# Questions about an antibody Fv and a bacterial YHS domain-containing protein

The target, a bacterial YHS domain-containing protein: MADPILNECINPTCPFSGKPVEPDSLTFYRGHTVGFCNPGCRDKFAANPDEFPDAKALFDDHIGDTFE

The starting antibody Fv: VH: QVQLQQSGPRLVRPSQTLSLTCAISGDSISKAYASSSWIRQSPSRGLEWLGQTSPRISWVNDYAVSVKSRITVNPDTSRNQFTLQLNSVTPEDTALYYCARRVISSPTPPKSYWGQGTLVTVSS VL: QSALTQPASVSGSPGQSITISCTGTSSDIGGYDYVSWYQQHPDKAPKVLLYQVSKRLSGVSSRFSGSKSGNTASLTISGLQAEDQADYHCSSRTSSKNRVFGGGTKLTVL

Predicted complex (target, then binder):
Amino acid sequence: MADPILNECINPTCPFSGKPVEPDSLTFYRGHTVGFCNPGCRDKFAANPDEFPDAKALFDDHIGDTFE
Amino acid sequence: QVQLQQSGPRLVRPSQTLSLTCAISGDSISKAYASSSWIRQSPSRGLEWLGQTSPRISWVNDYAVSVKSRITVNPDTSRNQFTLQLNSVTPEDTALYYCARRVISSPTPPKSYWGQGTLVTVSS
Amino acid sequence: QSALTQPASVSGSPGQSITISCTGTSSDIGGYDYVSWYQQHPDKAPKVLLYQVSKRLSGVSSRFSGSKSGNTASLTISGLQAEDQADYHCSSRTSSKNRVFGGGTKLTVL
Repeated sequence: MADPILNECINPTCPFSGKPVEPDSLTFYRGHTVGFCNPGCRDKFAANPDEFPDAKALFDDHIGDTFE
Repeated sequence: QVQLQQSGPRLVRPSQTLSLTCAISGDSISKAYASSSWIRQSPSRGLEWLGQTSPRISWVNDYAVSVKSRITVNPDTSRNQFTLQLNSVTPEDTALYYCARRVISSPTPPKSYWGQGTLVTVSS
Repeated sequence: QSALTQPASVSGSPGQSITISCTGTSSDIGGYDYVSWYQQHPDKAPKVLLYQVSKRLSGVSSRFSGSKSGNTASLTISGLQAEDQADYHCSSRTSSKNRVFGGGTKLTVL
């Protein structure tokens, strides 16, 4: 599996902080690259996405609009 | 609040380029988690999504397969507007053209805004 | 050709419930949970009612509900009112980075 790439990231700002997405803070969600403002935010979402329903809702809605 | 105002010609000759503009007031076109789209409607084909522009890490455009070879959607951040260019039009492109904007948020449901519509006739 | 199939018309009386179907394929409705429903009154732009199959936009009455099963999505309007008389459209995301619409359904309230 290839590492996530910033240019493929679907969101411009971190759903937790509103700060810009950083290249070291990317992960995959439902087959799409999503990003965060720092590795800590990335890691907490990646470990347990279901704990963050607001972030999931933003990504899910964005995936539906901007397609693959 | 947020309003979309469309402008552009109502008559275009075959083989020419159809150009429409959608001006946004009350919000920035560059707002994160938003998309700006063009949709058209005709009696024979109903509603058709044509394409959109979105301010991801950089501006990203997505276009319908049926028009991908002829369409460009451009954001204009300085004028807070976005445009449709559809090249090489034929009478099949006669339709009511809408611009639309979707702003994604959570936990609040997304918001959807539509322009007033522009009827474009393609005829010689 | 509409990618999604809707009945051309449906009718109901005030207070009744009606359901409008939207049928596609495994490459759109069947494969993704990204179905939207739109209400359009004469000479007006469409208004989005539902997104992601069943979620309502702000200000949309709970009388409007959505579901899907297999390749068919459904819009149900309960407690039918005169102002519900309109055209209704469905749309879905596709595997080819497209958004496709149904042909539309004219709802008449009698």

The site includes a helical, acid-rich stretch of the target from Asp54 to Asp65, the tail that follows it, and a patch around Ile10 to Thr13. Numbering is sequential along each chain. Antibody residues are marked VH or VL, and unmarked residues belong to the target.

In the starting design, VH Tyr33 lies against Asn11, Pro12 and Leu58, while CDR-H3 runs along the acidic stretch. The light chain reaches Arg30, Asp60, Gly64, Asp65 and Phe67.

All structures and binding outcomes here are computed predictions, not measurements. Each mutant is made from the best design so far, called the working design, and compared with it.

## 1. VH S105R

How does VH S105R look for binding?

Prediction: Promising, as modelled binding improves, and the mutation is kept. The CDR-H3 serine only grazes Leu58, and the arginine finds no steady partner. Nearby, VH Ser106 gains contact with Ala57 and a hydrogen bond to Asp61, while VH Tyr33 trades a hydrogen bond to Asn11 for one to Thr13. The benefit may come from these shifts or from longer-range attraction to the acidic helix.

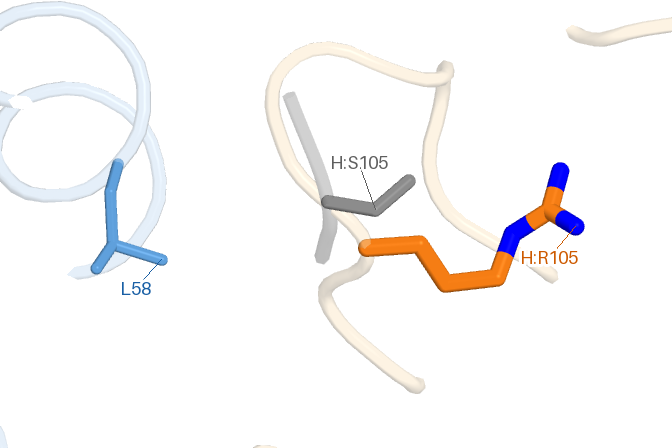
VH S105R beside Leu58, with the old side chain gray, the new one orange and the target's residues blue. Dashes in these pictures mark polar contacts in a single prediction; a bond that most other predictions lack is treated as absent in the text.

## 2. VH I104V and VL Y34F

Where does the mutant with VH I104V and VL Y34F stand relative to the working design?

Prediction: Far behind in expected binding, so it is set aside. VH Ile104 rests against Asp61, His62 and Asp65, and VL Tyr34 hydrogen-bonds to Arg30 and the Asp60 backbone. Valine is shorter and phenylalanine lacks the bonding hydroxyl. Either could hurt, but the mutant cannot be placed reliably on the target.

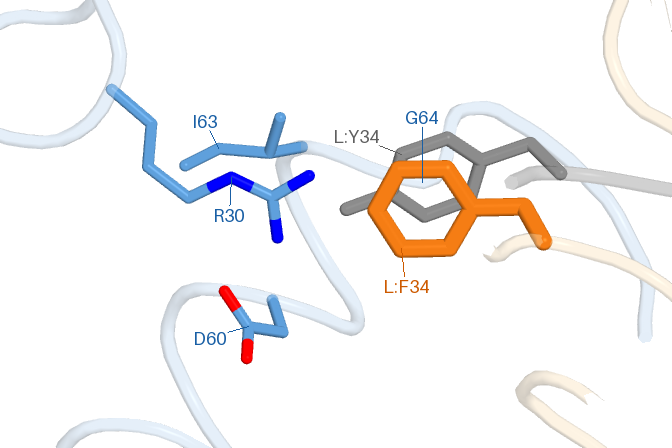
VL Y34F with Arg30, Asp60, Ile63 and Gly64.

## 3. VH I104L and VL R93Y

Does binding get worse or better with VH I104L and VL R93Y?

Prediction: Much worse, most likely, and neither is kept. Leucine moves the branch point of VH Ile104 beside the helix, while tyrosine replaces a CDR-L3 arginine that hydrogen-bonds to the Ile63 backbone. No trustworthy complex emerges, and the two effects cannot be separated.

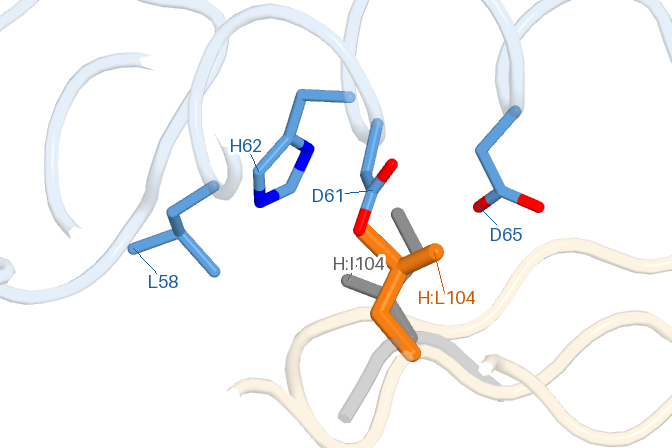
VH I104L with Leu58, Asp61, His62 and Asp65.

## 4. VH S58R

If VH S58R were the only difference from the working design, would binding remain the same?

Prediction: Yes, it is expected to stay about the same, and the working design is unchanged. This CDR-H2 serine has no lasting contact with the target, whereas arginine reaches Asn7. That extra touch appears to add little.

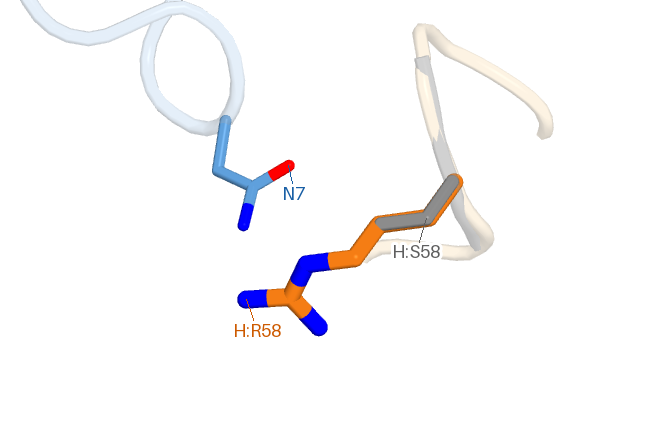
VH S58R beside Asn7.

## 5. VH Y33V and VH I104D

What do VH Y33V and VH I104D do to affinity?

Prediction: They sharply reduce computed affinity and are dropped. Valine removes the CDR-H1 side chain that leans on Pro12 and hydrogen-bonds to Thr13. Aspartate puts a negative charge where isoleucine meets Asp61 and Asp65. Lost packing and repulsion are both plausible, though the new arrangement is too uncertain to read.

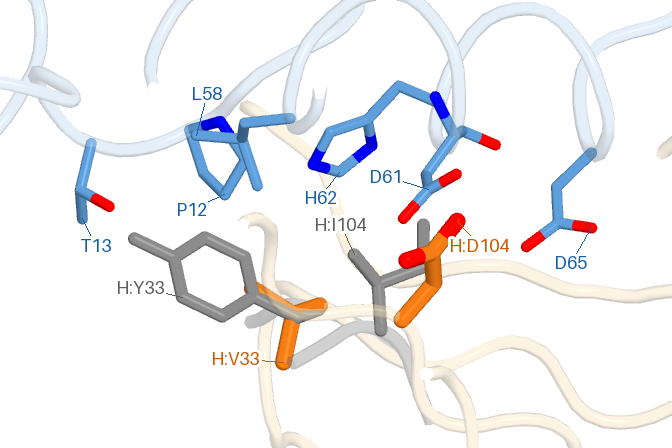
VH I104D and VH Y33V laid onto the earlier design's pose, with Pro12, Thr13, Leu58, Asp61, His62 and Asp65.

## 6. VL R93N and VL R99Y

How do VL R93N and VL R99Y look for binding?

Prediction: Very poor, with modelled binding deteriorating steeply, so both arginines stay. VL Arg93 bonds to the Ile63 backbone, and VL Arg99 lies against Phe67. Removing two positive charges from CDR-L3 may weaken attraction to this acidic target, but there is no dependable structure to show what the replacements do.

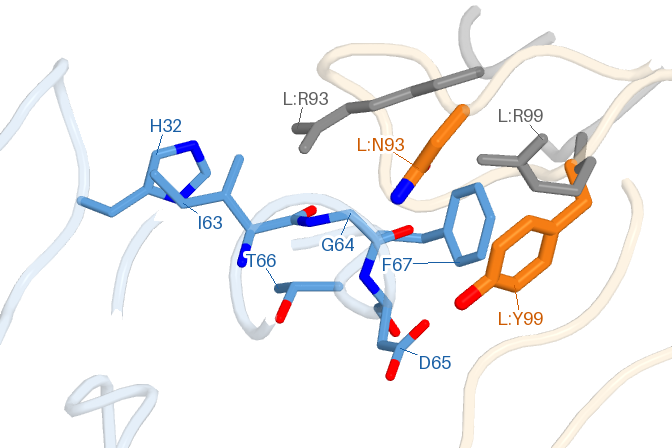
VL R99Y and VL R93N laid onto the earlier design's pose, with Ile63, Gly64, Asp65, Thr66 and Phe67.

## 7. VH Y33W

Where does the VH Y33W mutant stand relative to the working design?

Prediction: Ahead in expected binding, and the mutation joins VH S105R. Tyrosine touches Pro12 and hydrogen-bonds to Thr13. Tryptophan keeps a bond to Thr13 and spreads across Asn11, Leu58, Phe59 and His62, so its larger ring system probably fills the space between loop and helix more fully. VH Arg102 also gains a salt bridge to Asp61, while VH Ser106 lets go of Ala57 and Asp61.

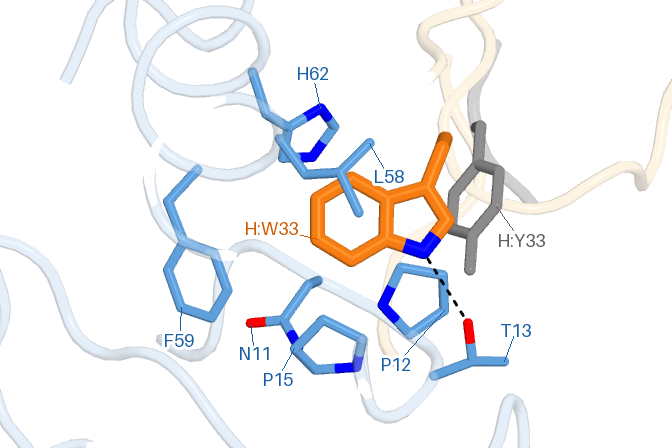
VH Y33W among Asn11, Pro12, Thr13, Pro15, Leu58, Phe59 and His62.

## 8. VL N98T

Does binding get worse or better with VL N98T?

Prediction: Much worse, most likely, so asparagine stays. Both side chains merely brush Phe67 from CDR-L3, which does not explain the drop. The cost may be indirect, since VL Arg93 loses its hydrogen bond to the Ile63 backbone and VH Ser106 loses its hold on Asp54.

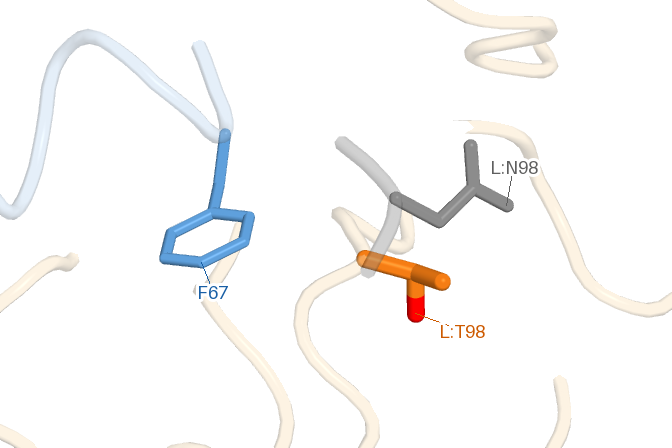
VL N98T beside Phe67.

## 9. VH W33F

If VH W33F were the only difference, would binding remain the same?

Prediction: No, it is expected to fall greatly, and tryptophan is retained. Phenylalanine touches Pro12 and His62 but gives up Asn11, Leu58, Phe59 and the hydrogen bond to Thr13. The salt bridge from VH Arg102 to Asp61 also goes. An aromatic ring alone seems insufficient, as tryptophan offers both breadth and a hydrogen-bond donor.

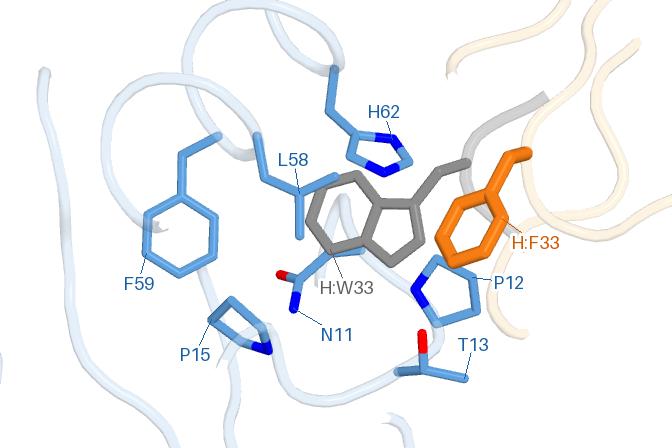
VH W33F among Asn11, Pro12, Thr13, Leu58, Phe59 and His62.

## 10. VH S106Y and VL K97F

What do VH S106Y and VL K97F do to affinity?

Prediction: They greatly reduce computed affinity and are discarded. VH Ser106 fits against Asp54 and Leu58 and bonds to the Asp54 backbone, while VL Lys97 touches Phe67 and forms a salt bridge with Glu68. Tyrosine may crowd the helix, and phenylalanine cannot pair with an acid. The mutant's position on the target remains unresolved, so neither explanation is confirmed.

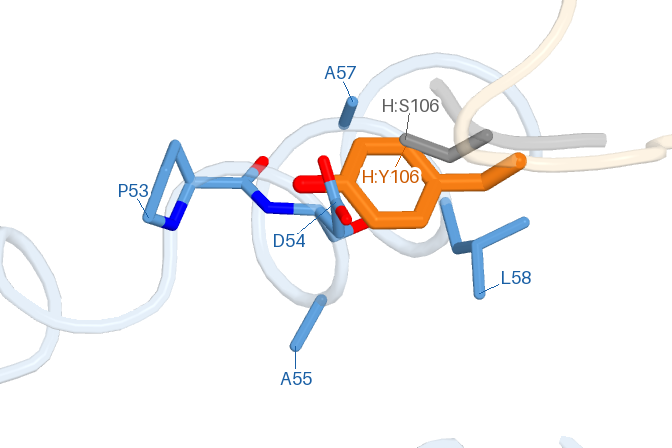
VH S106Y laid onto the earlier design's pose, with Pro53, Asp54, Ala55, Ala57 and Leu58.

## 11. VH R105H

How does VH R105H look for binding?

Prediction: Very poor, as modelled binding drops markedly, and arginine remains. Arginine only skims Leu58 and histidine has no steady contact, so direct packing explains little. Elsewhere, VL Gln52 gains a hydrogen bond to Asp61 as VH Arg102 loses its salt bridge there. Serine is neutral and histidine mostly so, which suggests that positive charge matters at this position.

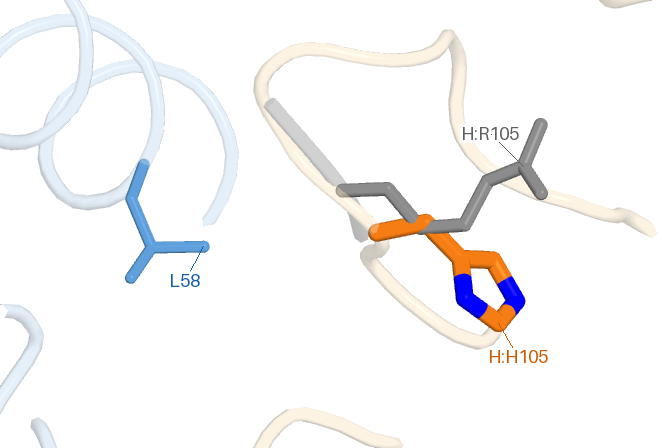
VH R105H beside Leu58.

## 12. VH I57W and VH P107N

Where does the mutant with VH I57W and VH P107N stand?

Prediction: Far behind the working design in expected binding, and it goes no further. VH Ile57 nestles against Leu6 and Cys9, and VH Pro107 against Asp54. Tryptophan could be too bulky, or losing proline could loosen CDR-H3. Without a credible bound structure, both remain guesses.

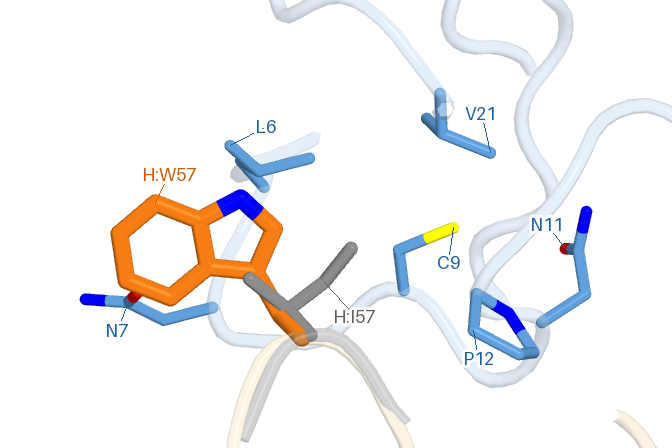
VH I57W with Leu6, Asn7, Cys9, Asn11, Pro12 and Val21.

## 13. VH R56T and VL N98I

Does binding get worse or better with VH R56T and VL N98I?

Prediction: Much worse, most likely, and neither is adopted. Threonine shortens and neutralizes the CDR-H2 side chain lying on Ile10, while isoleucine replaces the asparagine near Phe67. Their new contacts cannot be assigned with confidence. Mutant 8 suggests that losing VL Asn98 could account for part of the damage.

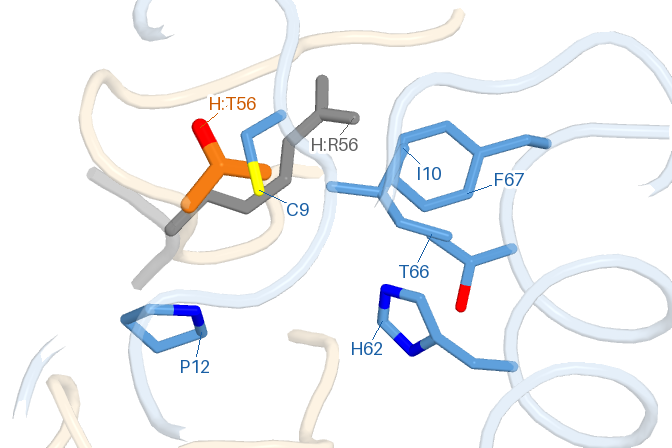
VH R56T with Cys9, Ile10, Pro12, His62, Thr66 and Phe67.

## 14. VH P107V

If VH P107V were the only difference, would binding remain the same?

Prediction: No, a large decrease is expected, so proline stays. Proline sits against Asp54, which valine hardly reaches. Neighboring VH Ser106 also loses its packing and backbone hydrogen bond there. The rigid proline ring probably holds this part of CDR-H3 in a shape that suits the helix.

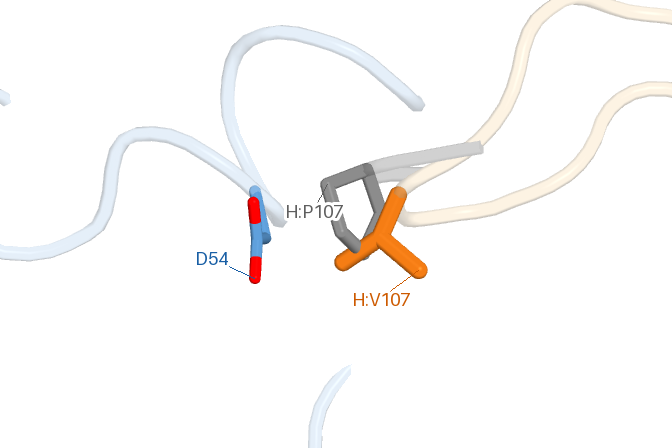
VH P107V beside Asp54.

## 15. VH I104Y and VH P107R

What do VH I104Y and VH P107R do to affinity?

Prediction: They reduce computed affinity and are left out. Where isoleucine touches Leu58, Asp61 and His62, tyrosine meets Asp61 and hydrogen-bonds to Asp65. Arginine keeps proline's contact with Asp54 and adds a salt bridge. However, VH Arg102 loses its salt bridges to Asp61 and Asp65, and VH Ser106 its bond to the Asp54 backbone. The new polar contacts apparently do not repay those lost.

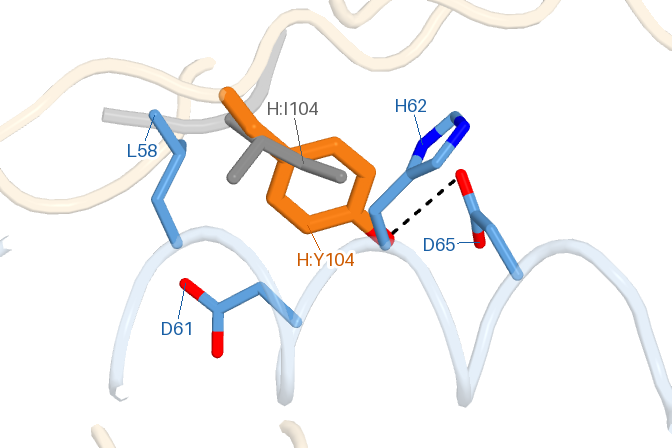
VH I104Y with Leu58, Asp61, His62 and Asp65.

## 16. VL R93L

How does VL R93L look for binding?

Prediction: Poor, with modelled binding deteriorating, so arginine is kept. Leucine preserves the contact with Phe67, but its side chain cannot hydrogen-bond to the Ile63 backbone. VH Arg102 also loses its salt bridge to Asp61. A positively charged donor probably suits this end of the helix, where backbone carbonyls tend to be exposed.

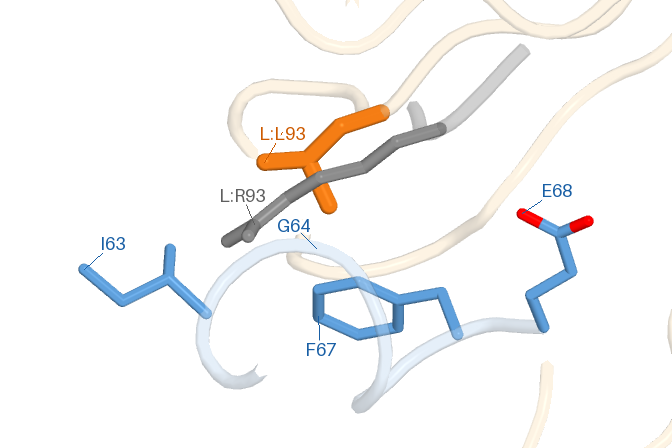
VL R93L with Ile63, Gly64, Phe67 and Glu68.

## 17. VH S58R and VH I104A

Where does the mutant with VH S58R and VH I104A stand?

Prediction: Ahead in expected binding, and both mutations enter the working design. Arginine just reaches Asn7, where serine has no steady contact. Alanine keeps isoleucine's contact with Asp61 but gives up Leu58 and His62, while VH Trp33 extends to Pro15. Since VH S58R alone makes little difference in mutant 4, the smaller alanine may be letting the interface settle. That comparison predates VH Trp33, however, so the credit belongs to the pair.

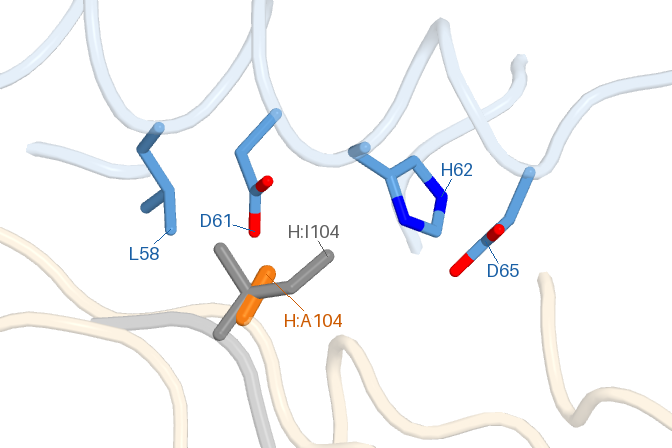
VH I104A with Leu58, Asp61, His62 and Asp65.

## 18. VL Q52H and VL R93S

Does binding get worse or better with VL Q52H and VL R93S?

Prediction: Much worse, most likely, and the working design stands. VL Gln52 in CDR-L2 hydrogen-bonds to Asp61, whereas histidine only grazes Arg30 and Asp60. VL Arg93 bonds to the Ile63 and Thr66 backbones and leans on Phe67, whereas serine scarcely meets Gly64. VL Tyr34 also loses its bond to the Asp60 backbone. Both mutations remove polar contacts, so either may contribute.

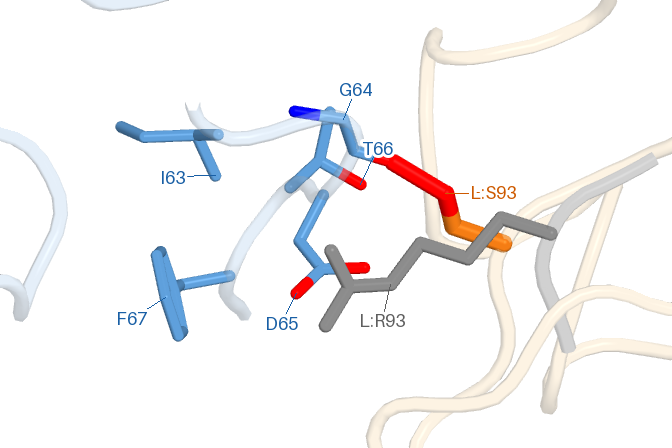
VL R93S with Ile63, Gly64, Asp65, Thr66 and Phe67.

## Which design comes out best?

Mutant 17, which differs from the start by VH Y33W, S58R, I104A and S105R. Its predicted binding is far better than the starting design's, and its interface is modelled with moderate confidence.

Its sequence: VH: QVQLQQSGPRLVRPSQTLSLTCAISGDSISKAWASSSWIRQSPSRGLEWLGQTSPRIRWVNDYAVSVKSRITVNPDTSRNQFTLQLNSVTPEDTALYYCARRVARSPTPPKSYWGQGTLVTVSS VL: QSALTQPASVSGSPGQSITISCTGTSSDIGGYDYVSWYQQHPDKAPKVLLYQVSKRLSGVSSRFSGSKSGNTASLTISGLQAEDQADYHCSSRTSSKNRVFGGGTKLTVL

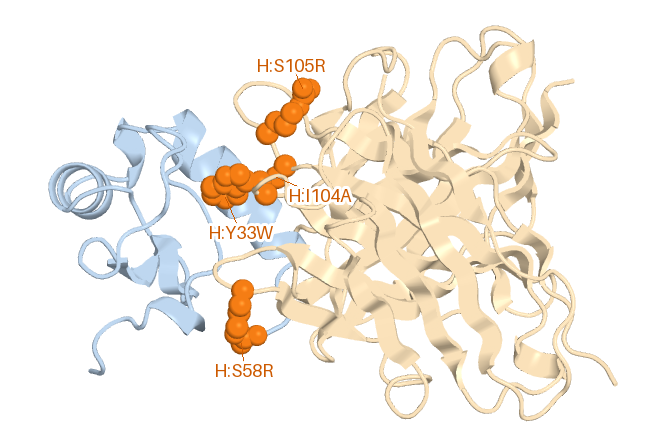
The whole final complex, with the target pale blue, the binder pale orange and the side chains that differ from the start as orange spheres.

## What does this target want from a binder?

The predictions favor a broad aromatic side chain that can donate a hydrogen bond at VH position 33, where tryptophan links the Asn11 to Pro15 loop with Leu58, Phe59 and His62. Along the acidic helix they favor positive charge, with VH Arg102 pairing with Asp61 and Asp65 and VH Arg105 nearby. Small, polar VH Ser106 and rigid VH Pro107 hold the Asp54 end. Alanine is favored at VH position 104 alongside VH Arg58, though no mutation at 104 is tested alone.

On the light chain, the favored design keeps hydrogen-bonding side chains: VL Tyr34 for Arg30 and Asp60, VL Gln52 for Asp61, and VL Arg93 for the backbone at the helix end. Phe67 is surrounded by both chains, including VH Trp49, VL Arg93 and VL Lys97.

The predictions argue most directly against VH Phe33, VH His105, VH Val107, VL Leu93 and VL Thr98. They also discourage trading established salt bridges for new contacts, or assuming that a residue with little target contact is free to change.